# Designing an antibody Fv against a penicillin-binding C-terminal domain protein

The target is a penicillin-binding C-terminal domain-containing protein from unclassified Elusimicrobiota.

Target sequence: MARNKMKSTTTFEEREIPCHRLASVSIEYPRNGETITHPSYTVQISAIPEAIGVEISIDGGEWLACRESLGLWWYDWERYEPGEHRLLVRISKDGGIVETSTPRRFTVILPS

Starting Fv, with each chain numbered sequentially: VH: EVQLVESGGGLVKPGGSLKLSCAASGFTFSSYQMSWVRQTPEKRLEWVAMINTRSSYTYYPDSVKGRFTISRDNAKNTLYLQMSSLRSEDTAMYYCARLSSDLYSDYWGQGTLVTVSS VL: DIQMTQSPASQSASLGESVTITCLASQTIYEELAWYQQKPGKSPQLLIYAADNLADGVPSRFSGSGSGTKFSFKISSLQAEDFVSYYCQQYLLKPYTFGGGTKLEIK

This is the structural model for those sequences.
């Protein structure tokens, strides 16, 4: 999905989808379209209780393990490039990988 | 106008090495991630390398990993591909491509031909 | 790796007709799909990104659609310069793989 398509609607397209659809995994932070200005950031992910693992792909790269803590999943991200980024997360349950999130997009602006 | 001009292609024997160059102009080179894409004689397109703006991250598919090295010189607006341990299946037209922020290839060079043959 | 199955491999059509080309992904790629045109002797050129967004300068007779695993590319009212090759590419997960291409030929 192109980023600009979602911004062009004046209606809330998600009104037909409950806030807590039965998505198996969701990126809570960063928010879609957020601007990050710090040199490091901790990605916050929620997943269904049946998840035995959560992995993240940064800009279409290799799947990296997230850590579980406090009922959530986390990835500590540092040394990222300024500019546009996207994240994907996926869960595993008994018997394999079951669901991947929609891409989360955001922008990094770093002071030099 | 965005321009990408590849050079350095040629005929090389299997096991040999070759270094490709791509001269960029018409845009701020240091602000864009860059890639190499090749087209085989059968017209298949294969993505073979990418490098971020500061050379802190590179990626190679398994078919070329360990044999190809992408690099860039932002002061000279030039992208490079060092190829070694070349095989006949590396015969292709090699294109330099600029990556959009979402990593599709928005501009391509004209290509440089690499032929690997005994 | 995500496999992209493009069909047909070749297609014949007449001027003024419409054609549709299909790409199937081996797993969901959401909308992270691009379409490229390649004229003989030239490099590929971007036509469509994010499944259905026309790149700057691309004529409106070109369009794309689809999401998930199935994507379509359509040319309405074919012109002589359109009888060239077309490729899809997924850019969700590395390596970013291409479809096998479609050569469009004039009847």
């Amino acid at each position: 999905m192109a980023r600009n398509k979602m911004k062009s609607t004046t209606t809330f397209e998600e009104r037909e989808i409950p806030c807590h659809r039965l998505a198996s995994v969701s990126i809570e932070y960063p928010r879609n379209g957020e601007t990050i200005t710090h040199p490091s950031y901790t990605v916050q992910i929620s997943a269904i209780p049946e998840a035995i693992g959560v992995e993240i792909s940064i800009d279409g790269g290799e799947w990296l393990a997230c850590r579980e803590s406090l009922g959530l999943w986390w990835y500590d991200w540092e040394r990222y490039e300024p500019g546009e980024h996207r994240l994907l997360v996926r869960i595993s349950k008994d018997g394999g990988i079951v669901e991947t999130s929609t891409p989360r997009r955001f922008t990094v602006i770093l002071p030099s | 106008e965005v321009q990408l001009v590849e050079s350095g292609g040629g005929l090389v024997k299997p096991g040999g090495s070759l270094k490709l160059s791509c001269a960029a102009s018409g845009f701020t080179f240091s602000s864009y991630q860059m890639s190499w894409v090749r087209q085989t004689p059968e017209k298949r397109l294969e993505w073979v390398a990418m490098i971020n703006t500061r050379s802190s991250y590179t990626y190679y598919p398994d078919s070329v990993k360990g044999r190809f090295t992408i690099s860039r010189d932002n002061a000279k607006n030039t992208l490079y591909l060092q190829m070694s341990s070349l095989r006949s299946e590396d015969t292709a037209m090699y294109y330099c491509a600029r990556l959009s922020s979402d990593l599709y290839s928005d501009y391509w060079g004209q290509g440089t031909l690499v032929t690997v043959s005994s | 790796d995500i496999q992209m199955t493009q069909s047909p491999a070749s297609q014949s059509a007449s001027l003024g007709e419409s054609v549709t080309i299909t790409c199937l992904a081996s797993q969901t790629i959401y909308e992270e799909l691009a379409w490229y045109q390649q004229k003989p002797g030239k490099s590929p050129q971007l036509l469509i990104y994010a499944a259905d967004n026309l790149a700057d300068g691309v004529p409106s007779r070109f369009s794309g659609s689809g999401s998930g695993t199935k994507f379509s590319f359509k040319i309405s009212s074919l012109q002589a310069e359109d009888f060239v090759s077309y490729y899809c590419q997924q850019y969700l997960l590395k390596p970013y793989t291409f479809g096998g291409g479609t050569k469009l030929e004039i009847k």

All structures and binding changes here are computed predictions, and none has been measured.

## 1. Heavy-chain N52L

Heavy-chain Asn52, in CDR-H2, hydrogen-bonds to target Glu81. Adding N52L should make binding weaker, so the starting design stays the baseline. The variant has no reliable placement on the target. Leucine cannot donate that hydrogen bond, which probably makes it a poor neighbor for the carboxylate.

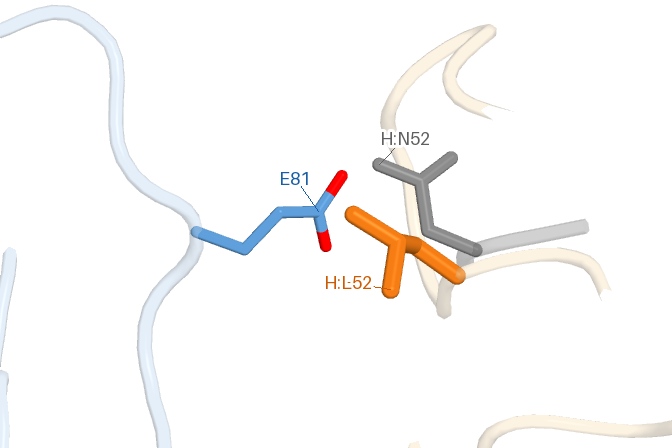
Heavy-chain N52L near target Glu81, with the old side chain gray, the new one orange and target residues blue. Throughout, dashed lines are the polar contacts of just the one model drawn; some don't hold up in repeat predictions, and the text doesn't count them.

## 2. Light-chain E32V

Light-chain Glu32, in CDR-L1, forms salt bridges with target Arg86 and Arg105. With E32V, the Fv is predicted to be a tighter binder, and it becomes the baseline.

Valine only grazes the arginines, but heavy-chain Asp102 gains a salt bridge and a backbone hydrogen bond to target Arg86. Heavy-chain Arg54 also bonds to the backbone of target Tyr80, while heavy-chain Ser56 and light-chain Tyr96 lose their hydrogen bonds to the target. Asp102 appears to take over Arg86, which may offset the lost charge.

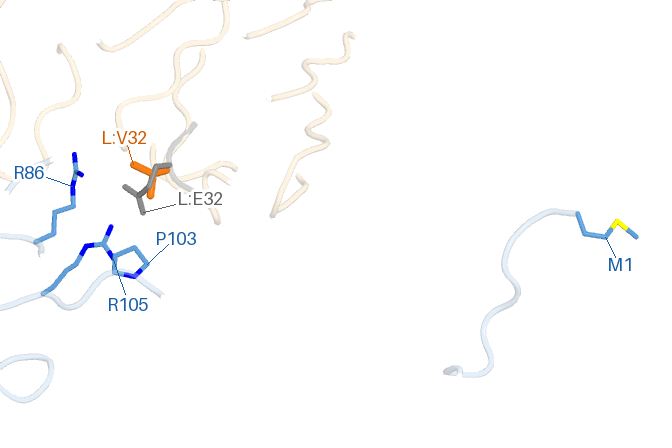
Light-chain E32V with target Arg86, Pro103 and Arg105.

## 3. Light-chain L92N

Light-chain Leu92, in CDR-L3, rests against target Leu88 and hydrogen-bonds through its backbone to target Arg86. The L92N variant should bind far less tightly than the baseline. No convincing complex emerges. Asparagine keeps the backbone groups, so the likely cost is the hydrophobic contact.

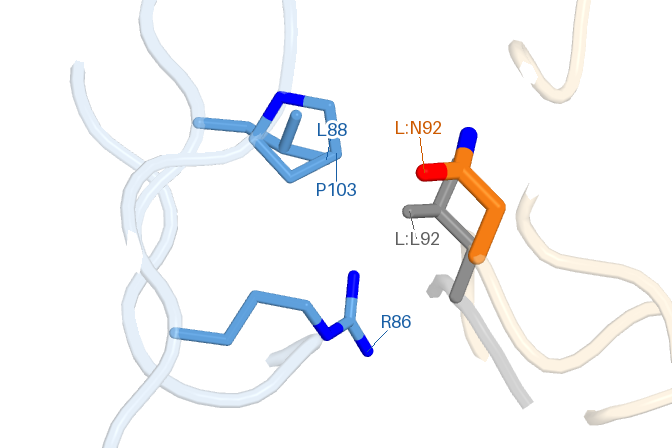
Light-chain L92N with target Arg86, Leu88 and Pro103.

## 4. Light-chain L93R

Light-chain Leu93 lies against target Gly60, Trp63 and Leu88. The predicted consequence of L93R is a large loss of binding, and the variant's position is uncertain. A long, positive side chain may be unwelcome on a surface that already carries target Arg86 and Arg90.

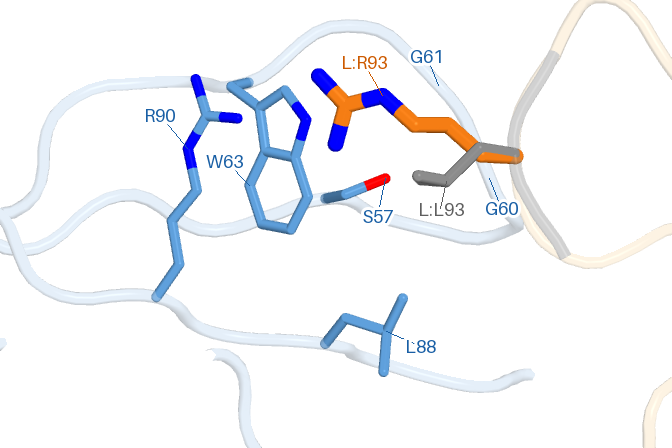
Light-chain L93R laid onto the earlier pose, with target Gly60, Trp63, Leu88 and Arg90.

## 5. Light-chain L92S

This change again replaces light-chain Leu92, the partner of target Leu88 and Arg86. Adding L92S should make binding much weaker. As with asparagine, no trustworthy arrangement appears, suggesting that a small polar group cannot replace leucine's nonpolar bulk.

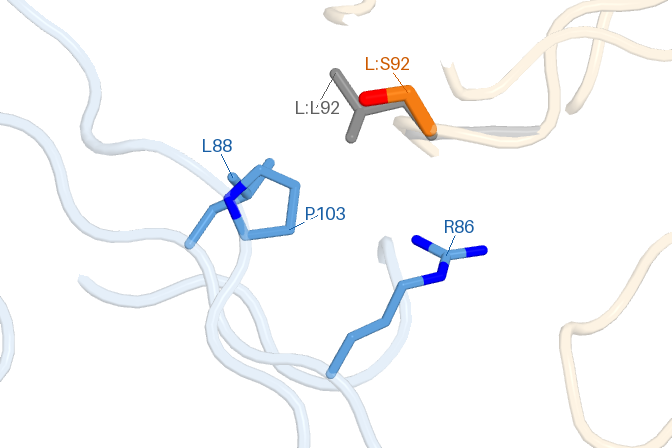
Light-chain L92S laid onto the earlier pose, with target Arg86, Leu88 and Pro103.

## 6. Light-chain K94V

Light-chain Lys94 sits against target Gly60, and their backbones share a hydrogen bond. K94V is predicted to give a far looser binder, with no well-defined complex. Valine branches right next to the backbone and may disturb the loop shape needed for that bond.

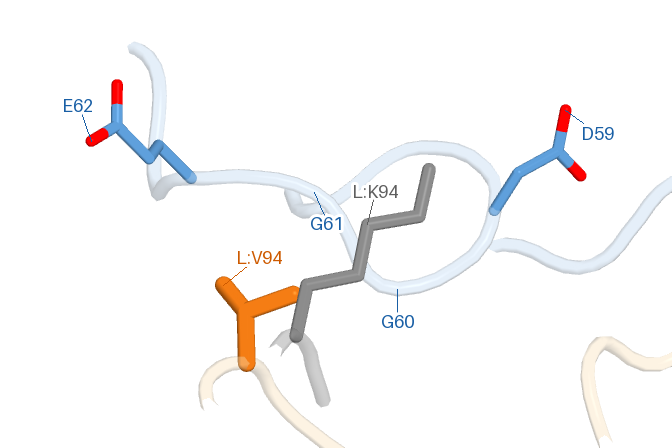
Light-chain K94V beside the target loop from Asp59 to Glu62.

## 7. Light-chain L93P

Proline replaces light-chain Leu93, which touches target Gly60, Trp63 and Leu88. The L93P variant should bind far less tightly than the baseline. Its placement is unreliable. Proline restricts the backbone and could distort CDR-L3 just where the flanking residues bond to the target.

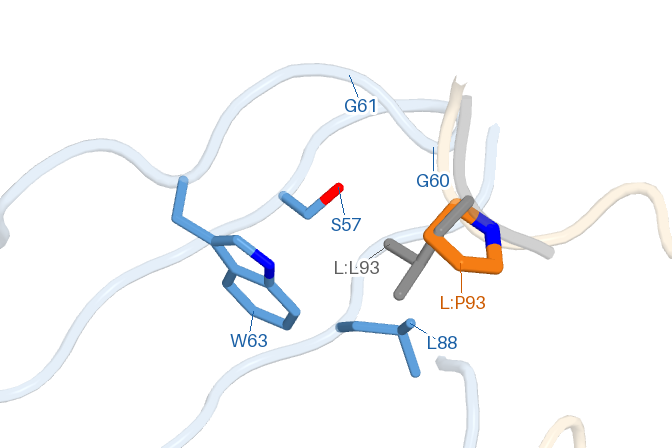
Light-chain L93P laid onto the earlier pose, with target Gly60, Trp63 and Leu88.

## 8. Light-chain E31F

In the baseline, light-chain Glu31 forms a salt bridge with target Arg105. The expected effect of E31F is a large drop in binding, and the Fv finds no dependable position. With Glu32 already gone, swapping this acid for a ring probably leaves too little negative charge facing the arginine.

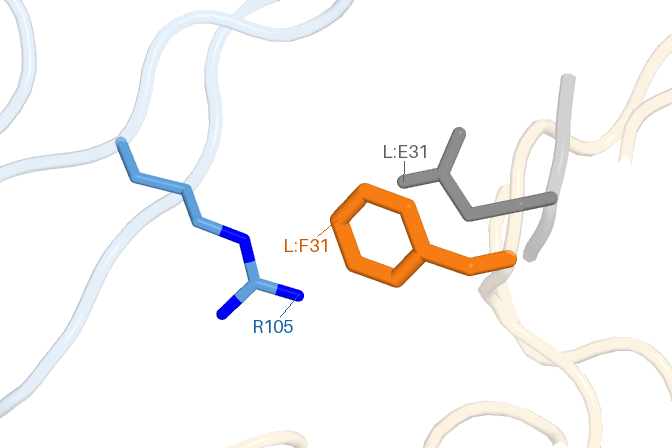
Light-chain E31F with target Arg105.

## 9. Light-chain Y30Q

Light-chain Tyr30 hydrogen-bonds to the backbone of target Ser101 and lies along target Thr102 and Pro103. Adding Y30Q should make binding much weaker. The modelled complex is uncertain. Glutamine can still hydrogen-bond, so the missing ingredient is likely the broad aromatic face.

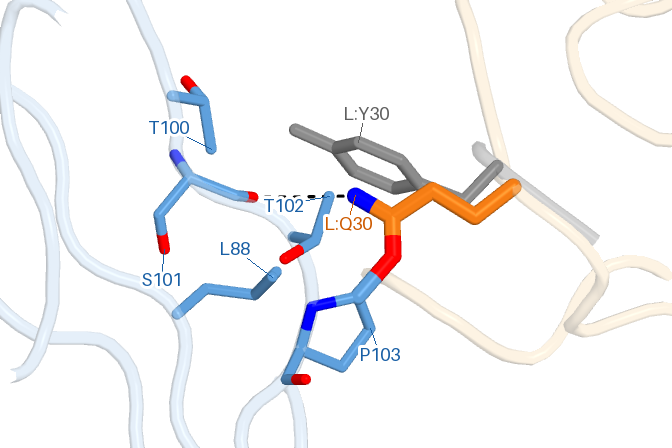
Light-chain Y30Q with target Thr100 through Pro103.

## 10. Light-chain K94H

Histidine replaces light-chain Lys94, which meets target Gly60 through packing and a backbone hydrogen bond. The result is predicted to be about as tight a binder as the baseline, and is not carried forward. His94 keeps both interactions and also touches target Gly61, so lysine's charge seems dispensable.

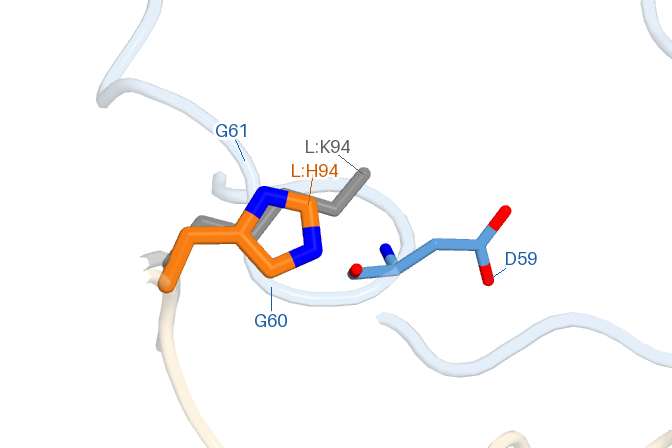
Light-chain K94H with target Asp59, Gly60 and Gly61.

## 11. Heavy-chain R54F

Heavy-chain Arg54 hydrogen-bonds to the backbone of target Tyr80. The R54F variant should bind about as well as the baseline, which stays unchanged. Phenylalanine loses the bond and merely brushes target Glu81, suggesting that this contact contributes little.

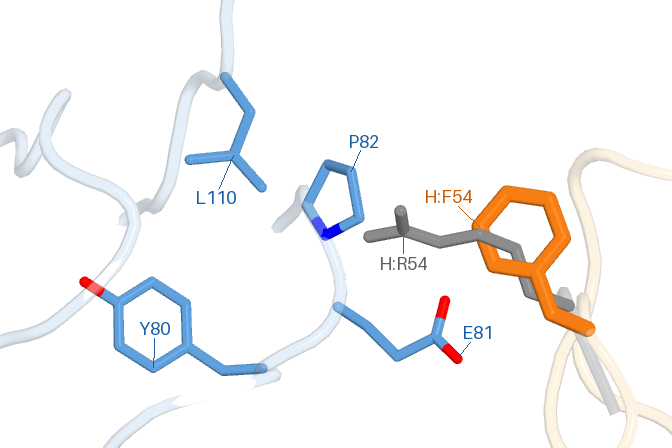
Heavy-chain R54F with target Tyr80, Glu81 and Pro82.

## 12. Light-chain K94Y

Tyrosine now replaces light-chain Lys94 opposite target Gly60. The predicted consequence is a loss of binding. Tyr94 keeps the backbone bond and touches target Gly60 and Gly61, just as histidine does, while heavy-chain Arg54 loses its bond to target Tyr80. The larger ring may nudge the Fv, but the contacts do not clearly explain the loss.

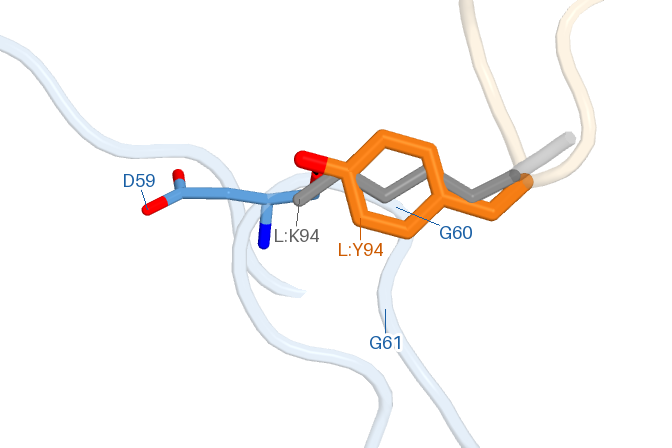
Light-chain K94Y with target Asp59, Gly60 and Gly61.

## 13. Light-chain L93E

Here glutamate replaces light-chain Leu93 and its contacts with target Gly60, Trp63 and Leu88. Adding L93E should make binding much tighter, and E32V/L93E becomes the baseline.

Glu93 takes a different partner, touching and hydrogen-bonding to target Thr100. The heavy chain shifts too: its Gln33 bonds to the backbone of target Asp59, its Met50 meets target Gly60, and its Arg54 settles against target Glu81. Meanwhile, heavy-chain Asn52 lets go of Glu81 and Arg54 leaves target Tyr80. The gain probably comes from the new polar anchor and this reseating together. Negative charge may also suit the target's arginines, consistent with the L93R result.

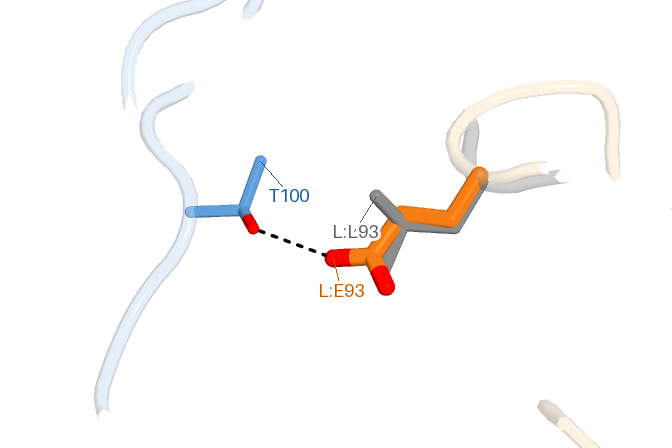
Light-chain L93E with target Thr100, the old binder laid onto the new pose.

## 14. Light-chain Y30D

Light-chain Tyr30 now bonds to the backbone of target Thr100 and covers target Ser101 and Thr102. Y30D is predicted to give a far looser binder, without a settled position. Like glutamine, aspartate lacks the ring, which again points to a need for reach and flat packing surface.

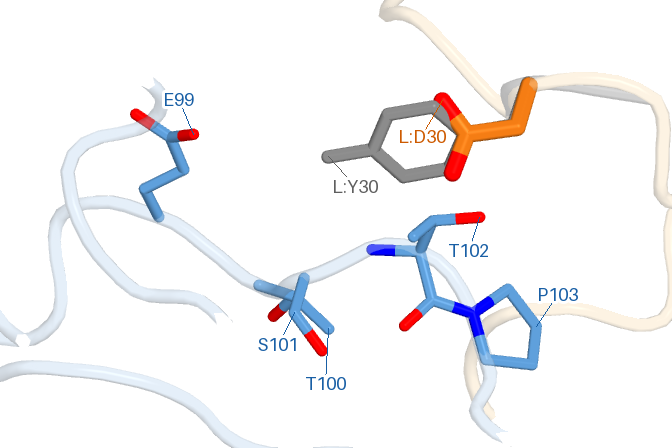
Light-chain Y30D laid onto the earlier pose, with target Glu99 through Pro103.

## 15. Light-chain Y96H

Light-chain Tyr96, in CDR-L3, makes only glancing contact with target Gly60 and Arg86. The Y96H variant should bind less tightly than the baseline. Histidine keeps no consistent contact with the target. So little direct contact is lost that tyrosine may matter mainly by supporting the surrounding loops.

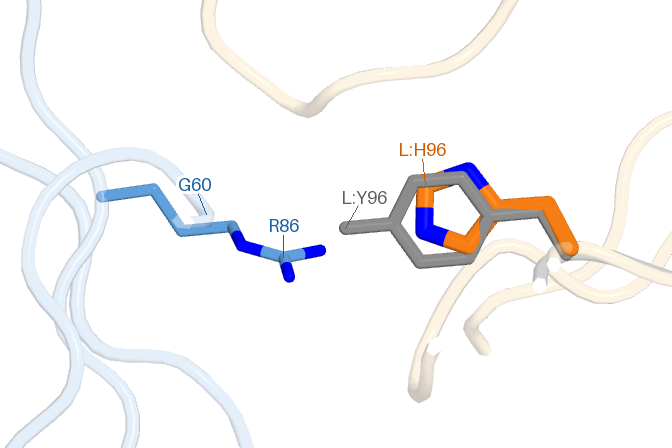
Light-chain Y96H with target Gly60 and Arg86.

## 16. Light-chain E93W

Light-chain Glu93 touches and hydrogen-bonds to target Thr100. The expected effect of E93W is a large loss of binding, and no credible complex forms in the model. Tryptophan removes the carboxylate and is probably too bulky for a site that accommodates leucine or glutamate.

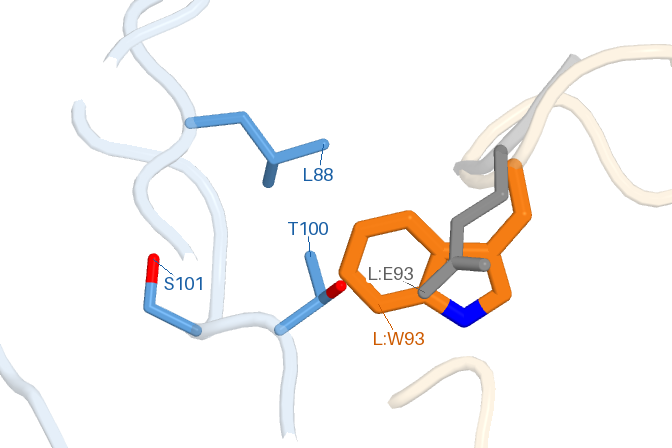
Light-chain E93W laid onto the earlier pose, with target Leu88, Thr100 and Ser101.

## 17. Light-chain Y96T

Threonine replaces light-chain Tyr96, which skims target Gly60 and Arg86. Adding Y96T should make binding much weaker.

Thr96 has no lasting target contact, and other residues rearrange. At target Gly60, heavy-chain Met50 gives way to heavy-chain Leu103 and light-chain Lys94. At target Thr100, light-chain Tyr30 packs in place of Glu93. Threonine fares worse than histidine, fitting the idea that a large ring helps hold the binding surface in shape.

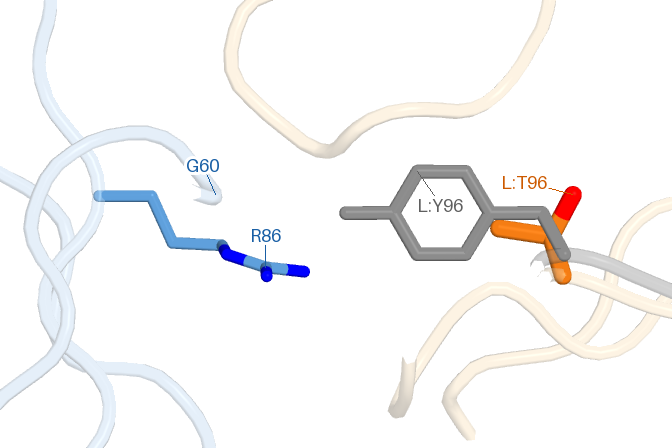
Light-chain Y96T with target Gly60 and Arg86.

## 18. Light-chain V32E

Light-chain Val32 now rests on target Pro103, and V32E restores the original residue. The result is predicted to be about as tight a binder as the baseline, so valine stays.

Glu32 keeps the Pro103 contact and regains salt bridges to target Arg86 and Arg105. However, light-chain Glu31 loses Arg105, and heavy-chain Asp102 loses Arg86 and sits close to the like-charged target Glu84. The acids appear to compete for the same arginines. Valine's earlier advantage is no longer evident with Glu93 present.

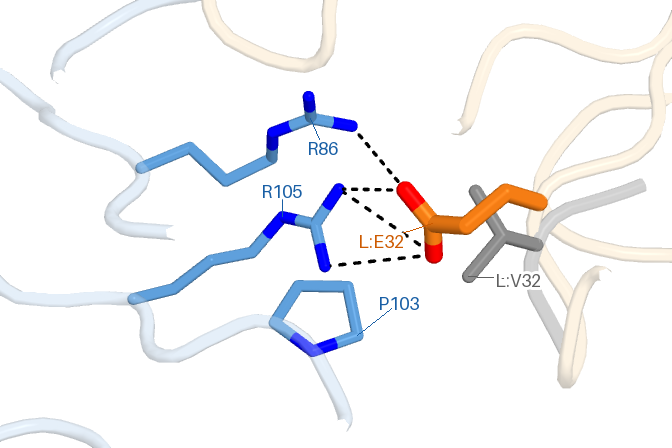
Light-chain V32E with target Arg86, Pro103 and Arg105.

## What this target wants

The best design carries light-chain E32V/L93E. It is predicted to bind much more tightly than the starting Fv, with a confidently modelled interface.

Final sequence: VH: EVQLVESGGGLVKPGGSLKLSCAASGFTFSSYQMSWVRQTPEKRLEWVAMINTRSSYTYYPDSVKGRFTISRDNAKNTLYLQMSSLRSEDTAMYYCARLSSDLYSDYWGQGTLVTVSS VL: DIQMTQSPASQSASLGESVTITCLASQTIYEVLAWYQQKPGKSPQLLIYAADNLADGVPSRFSGSGSGTKFSFKISSLQAEDFVSYYCQQYLEKPYTFGGGTKLEIK

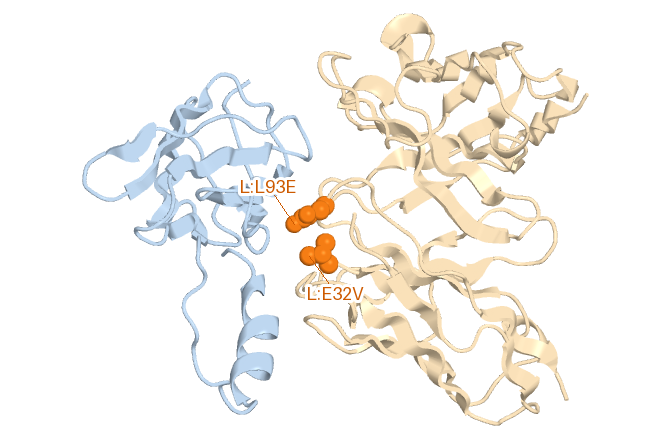
The whole final complex, with the target pale blue, the binder pale orange and the changed side chains as orange spheres.

The predictions favor well-placed acids opposite target Arg86 and Arg105, supplied by heavy-chain Asp102 and light-chain Glu31. Another acid at light-chain position 32 seems only to redistribute the salt bridges, and valine serves at least as well.

Along target Leu88 and Thr100 through Pro103, they favor three light-chain side chains: aromatic Tyr30, hydrophobic Leu92 and hydrogen-bonding Glu93, which brings the largest predicted gain. Avoid smaller polar residues at 30 and 92, and arginine, proline or tryptophan at 93.

The target's Asp59–Gly61 loop offers backbone hydrogen bonds, taken up by heavy-chain Gln33 and light-chain Lys94. Position 94 tolerates histidine, but tyrosine and especially valine are disfavored. Nearby, light-chain Tyr96 is worth keeping despite its slight direct contact.

Near target Glu81, heavy-chain position 54 accepts phenylalanine and position 52 disfavors leucine, though both are tested only before L93E shifts those contacts.